# Edits to a nanobody against an archaeal HIT domain-containing protein

Target, a HIT domain-containing protein from Archaea: MEDLPKPMDGAVFYEDAKLYACLANNPKSKGHCVVVWKKRVRDIHSLSRKNFLHLMDITEKVHNVLMKVTKTTKVYMMYLDEIKHIHWHLIPRYKIAGYTLLKEKPKQLQEKDLKLASKLYKELKKK

Starting nanobody (both chains numbered sequentially, without an antibody numbering scheme): QVQLVESGGGSVQAGGSLRLSCAASGYTDGIYSTAWFRQAPGKGDERVAVIRIYTNRPNYADSVKGRFTISQDNAKNTVYLQMNSLKPEDTALYYCASVGVDESGKKETNWGQGTQVTVSS

All structures and effects described here were predicted by computation, and none was measured.

## G30->E, Y54->F and G105->F

Binder Y54, in CDR2, lay against target V12, F13, A117, S118 and Y121, while G30 in CDR1 grazed target S118 and G105 in CDR3 grazed E111, K112 and K115. The three edits were predicted to destabilize the complex severely. No reliable binding arrangement emerged. The lost hydroxyl or the bulk replacing either glycine could have been responsible.

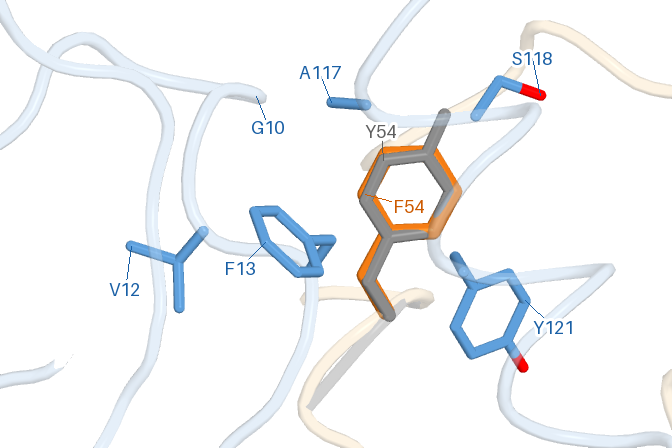
Y54->F overlaid on the parent's pose near target V12, F13 and Y121, with the old side chain gray, the new one orange and target residues blue. Each close-up shows one of several predicted models, with close polar atoms joined by dashes; only those that persist from model to model count as bonds in the text.

## D29->Q and Y54->E

Binder D29, in CDR1, lay against target K122, forming a salt bridge with it and a backbone hydrogen bond to S118. Y54 covered the patch around target F13. Predicted affinity fell steeply, and the nanobody's placement became uncertain. Glutamine cannot form a salt bridge, and glutamate probably suited the largely nonpolar patch poorly, though neither edit was tried alone.

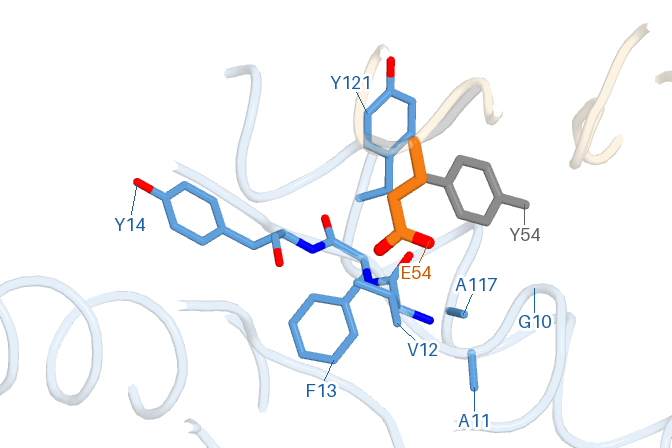
Y54->E superposed on the parent's pose, with target V12, F13, A117 and Y121.

## D29->Y, I53->L and R57->K

Binder D29 paired with target K122, and I53 in CDR2 brushed Y121. Binder R57 formed a salt bridge with target E15 but also sat near the like-charged K38. The modelled interaction got much weaker, with no dependable pose. Losing the acid or shortening the reach toward E15 may have contributed.

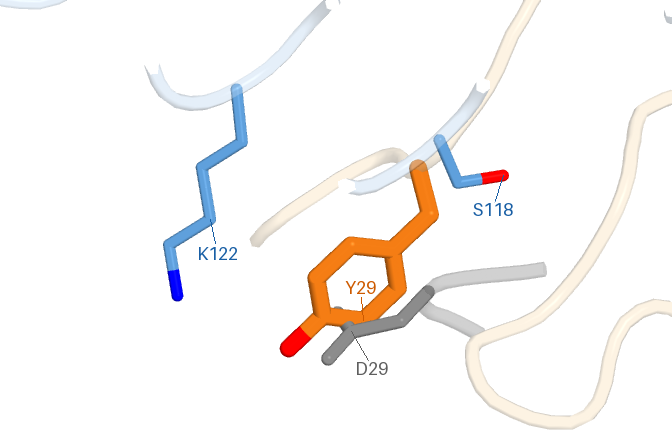
D29->Y with target S118 and K122.

## K107->Y

Binder K107, in CDR3, rested against target E111. This edit was predicted to weaken binding greatly. The model could not place the variant with confidence. A flexible, positive side chain probably suited the neighboring glutamate better than a rigid, neutral ring.

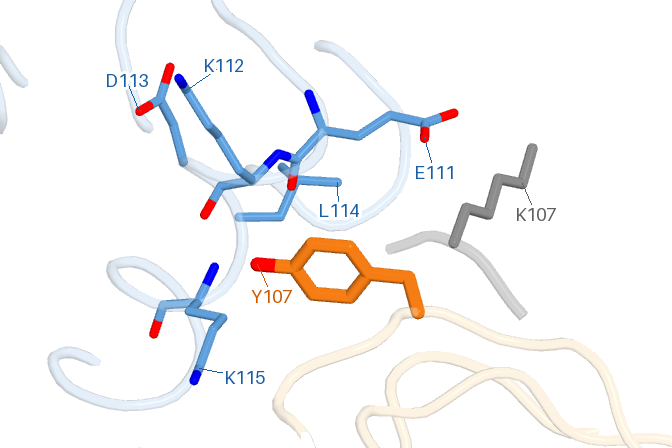
K107->Y laid onto the parent's pose, near target E111, L114 and K115.

## G30->Y and G105->P

Both binder glycines made only glancing contact, G30 with target S118 and G105 with E111, K112 and K115. Predicted affinity decreased sharply, and no trustworthy pose remained. Tyrosine may have crowded the target helix, or proline, which restricts the backbone and lacks an amide hydrogen, may have distorted CDR3.

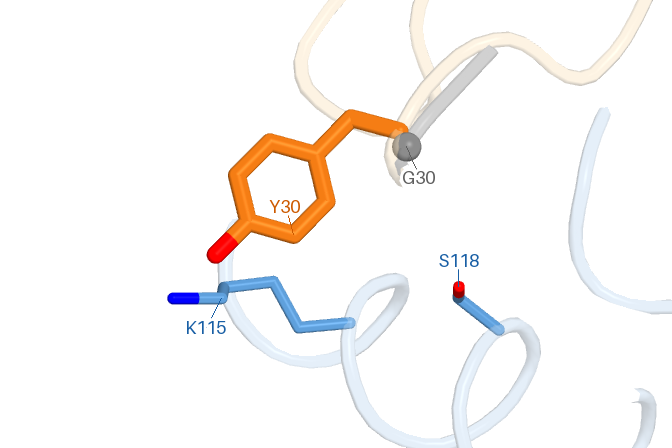
G30->Y on the parent's pose, with target K115 and S118.

## G30->I

Here the edit at binder G30, beside target S118, was made alone. It was predicted to destabilize the complex strongly, leaving the binding mode unresolved. A branched, hydrophobic side chain was probably a poor match for the polar surface around target K115 and S118.

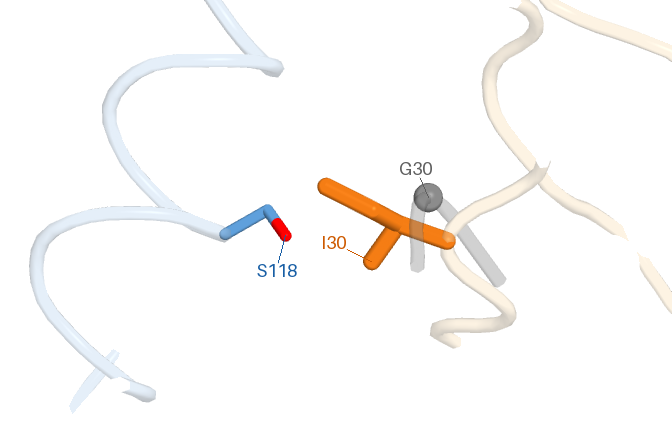
G30->I overlaid on the parent's pose beside target S118.

## V101->I, D102->S and K107->L

In CDR3, binder V101 nestled against target L114 and K115, D102 skimmed K115, and K107 lay against E111. The modelled interaction became far weaker, and no convincing pose was found. Losing the positive charge at 107 would fit the tyrosine result, but the other edits could also have mattered.

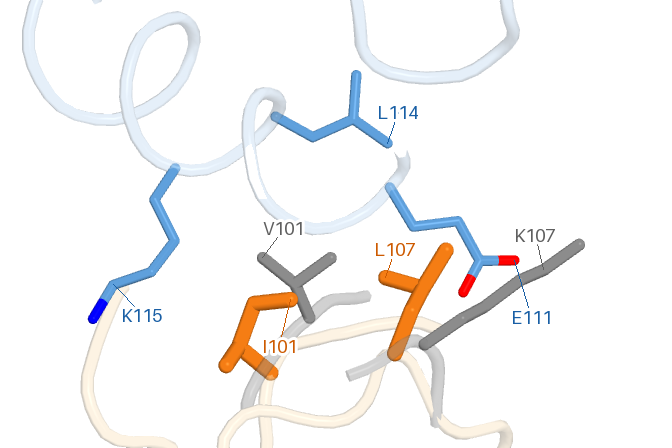
K107->L and V101->I superposed on the parent's pose, with target E111, L114 and K115.

## Y27->W

Binder Y27, in CDR1, made only marginal contact with target K115. Predicted affinity rose, and this design replaced the starting nanobody as the parent sequence. W27 had no persistent contact with the target, so the contacts did not explain the gain.

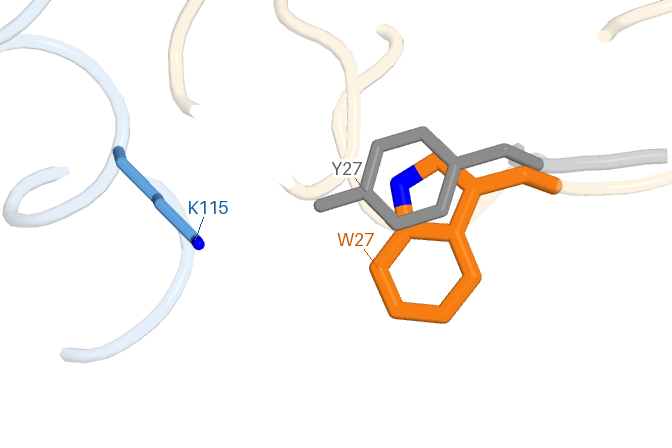
Y27->W with target K115.

## D29->E, G30->D and K107->R

Binder D29 engaged target S118 and K122, and G30 grazed S118. In this parent, K107 both lay against target E111 and formed a salt bridge with it. Predicted affinity stayed about the same, so the edits were not kept.

E29 retained its predecessor's salt bridge and hydrogen bond and added a backbone hydrogen bond to target K122. D30 formed a salt bridge with target K115 and a hydrogen bond to S118. R107 preserved the E111 contacts and added a backbone hydrogen bond there. The backbone hydrogen bond to target K115 passed from binder E103 to D102. Matching charges probably helped preserve the pose, but the extra bonds brought no net benefit.

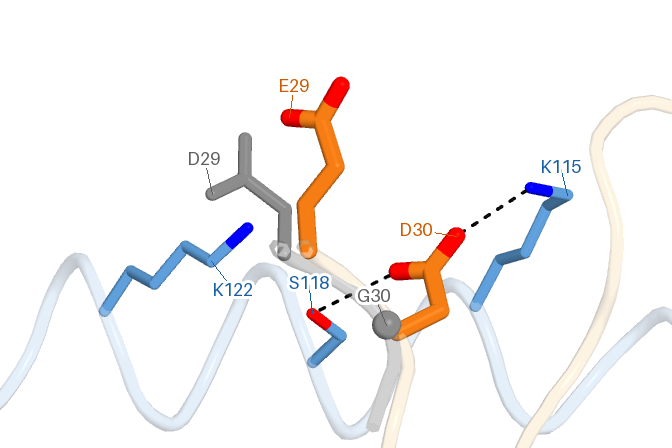
D29->E and G30->D with target K115, S118 and K122.

## Y32->I, V101->H and D102->Y

Binder Y32, in CDR1, lay across target D9, G10 and L114. V101 met L114 and K115, and D102 brushed K115. These edits were predicted to weaken binding drastically. With no reliable pose, the cause stayed open, although reshaping both side chains that met L114 may have spoiled the fit.

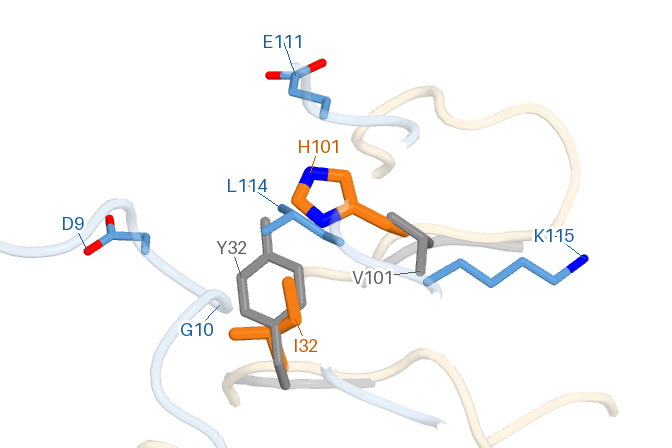
Y32->I and V101->H on the parent's pose, near target D9, G10, L114 and K115.

## Y54->K

Binder Y54 bridged target V12 and F13 and the helix bearing A117, S118 and Y121. With lysine in its place, predicted affinity fell a long way and the pose became uncertain. This lone edit suggested that a flexible, charged chain could not replace the broad tyrosine ring on a mostly hydrophobic patch.

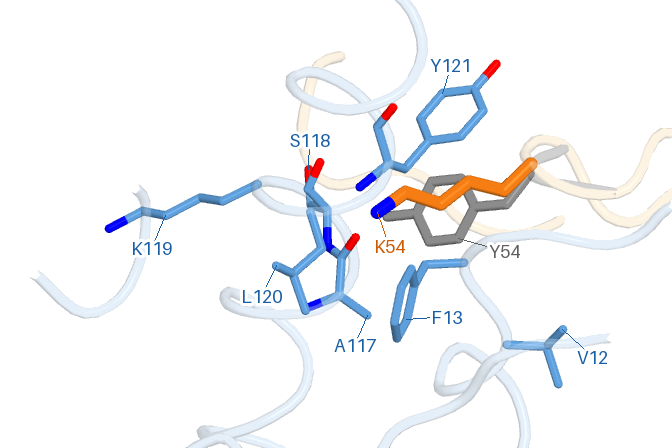
Y54->K laid onto the parent's pose, with target V12, F13, A117 and Y121.

## Y32->W

Binder Y32 rested on target D9, G10 and L114. The modelled interaction got much weaker with tryptophan. W32 reached the same residues, but binder Y54 lost its contact with target V12. The larger ring may have shifted the neighboring loop off its patch.

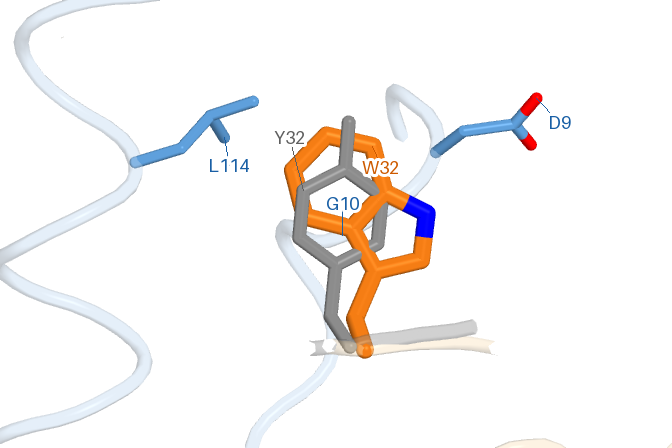
Y32->W with target D9, G10 and L114.

## T34->M and D102->S

Binder T34, in CDR1, had no lasting target contact, and D102 only skimmed target K115. The pair was predicted to stabilize the complex and joined W27 in the parent sequence. M34 stayed off the target, S102 still only skimmed K115, and binder Y32 lost contact with target L114. The contacts offered no explanation, and neither edit could be credited alone. Serine's presence here did make it a less likely cause of the earlier loss with V101->I and K107->L.

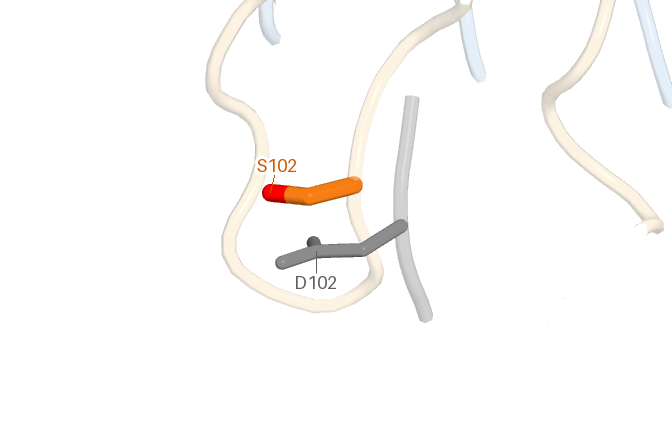
D102->S, with no target residue close enough to be drawn.

## T55->H

Binder T55, in CDR2, sat against target V12 and E15. Histidine was predicted to destabilize the complex severely, and the variant had no well-defined pose. Its ring may have been too bulky for the space that the compact threonine filled.

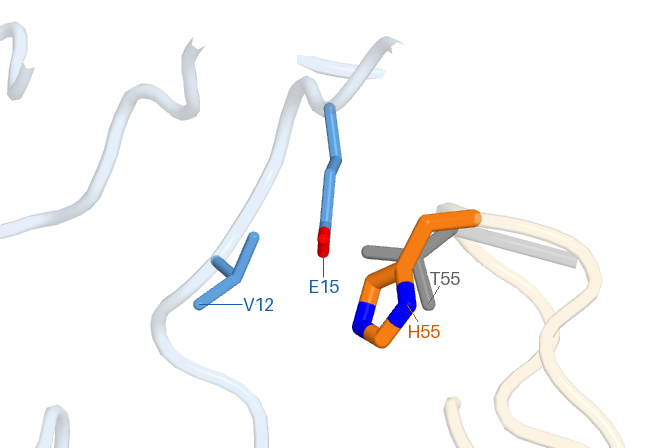
T55->H with target V12 and E15.

## W27->Y, D29->E and G30->D

Binder W27 had no stable target contact, D29 engaged target S118 and K122, and G30 grazed S118. Predicted affinity increased, and this design became the parent sequence.

The restored Y27 hydrogen-bonded to target K115, as did the backbone of binder S102. D30 formed a salt bridge with K115 and a hydrogen bond to target S118. E29 made backbone hydrogen bonds to S118 and K122 but lost the salt bridge and close packing with K122. The polar network around K115 plausibly drove the gain. However, the same acidic pair had brought no gain alongside K107->R in an earlier parent, so any benefit may have depended on context.

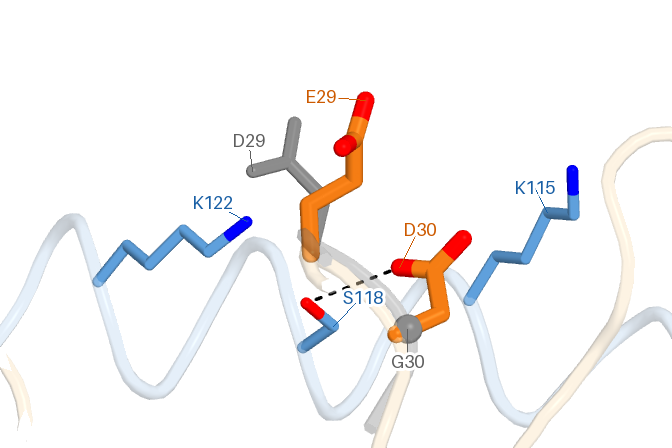
D29->E and G30->D with target K115, S118 and K122.

## The final design and what the predictions favored

The best design carried D29->E, G30->D, T34->M and D102->S. Its predicted affinity was far higher than the starting nanobody's, and its interface was modelled with confidence.

Final nanobody: QVQLVESGGGSVQAGGSLRLSCAASGYTEDIYSMAWFRQAPGKGDERVAVIRIYTNRPNYADSVKGRFTISQDNAKNTVYLQMNSLKPEDTALYYCASVGVSESGKKETNWGQGTQVTVSS

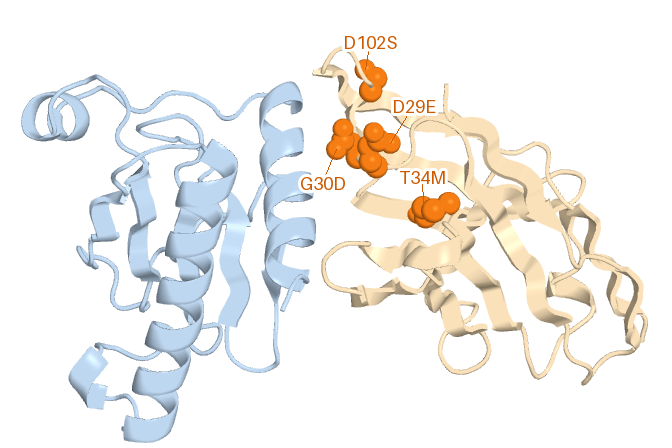
The whole final complex, with the target pale blue, the binder pale orange and the side chains that differ from the start shown as orange spheres.

The predictions favored tyrosine at binder position 54, on the patch around target V12, F13 and Y121, and at 32, over target D9, G10 and L114. Compact side chains suited 55, beside target V12 and E15, and probably 101, against L114. Binder N74 added a framework hydrogen bond to target Y121.

Around these, the predictions favored complementary charge: acids at binder 29 and 30 facing target K115, S118 and K122, arginine at 57 facing E15, and a basic residue at 107 facing E111. Target K115 was a hub, bonded by binder Y27, D30 and the backbones of S102 and E103. Binder G105 made a main-chain hydrogen bond with target K112.

The edits to avoid were lysine at binder 54, tryptophan at 32, histidine at 55, isoleucine at 30 and tyrosine at 107, each predicted to weaken binding greatly on its own. Removing the acid at 29 or replacing G105 also looked risky, though these were tried only alongside other edits.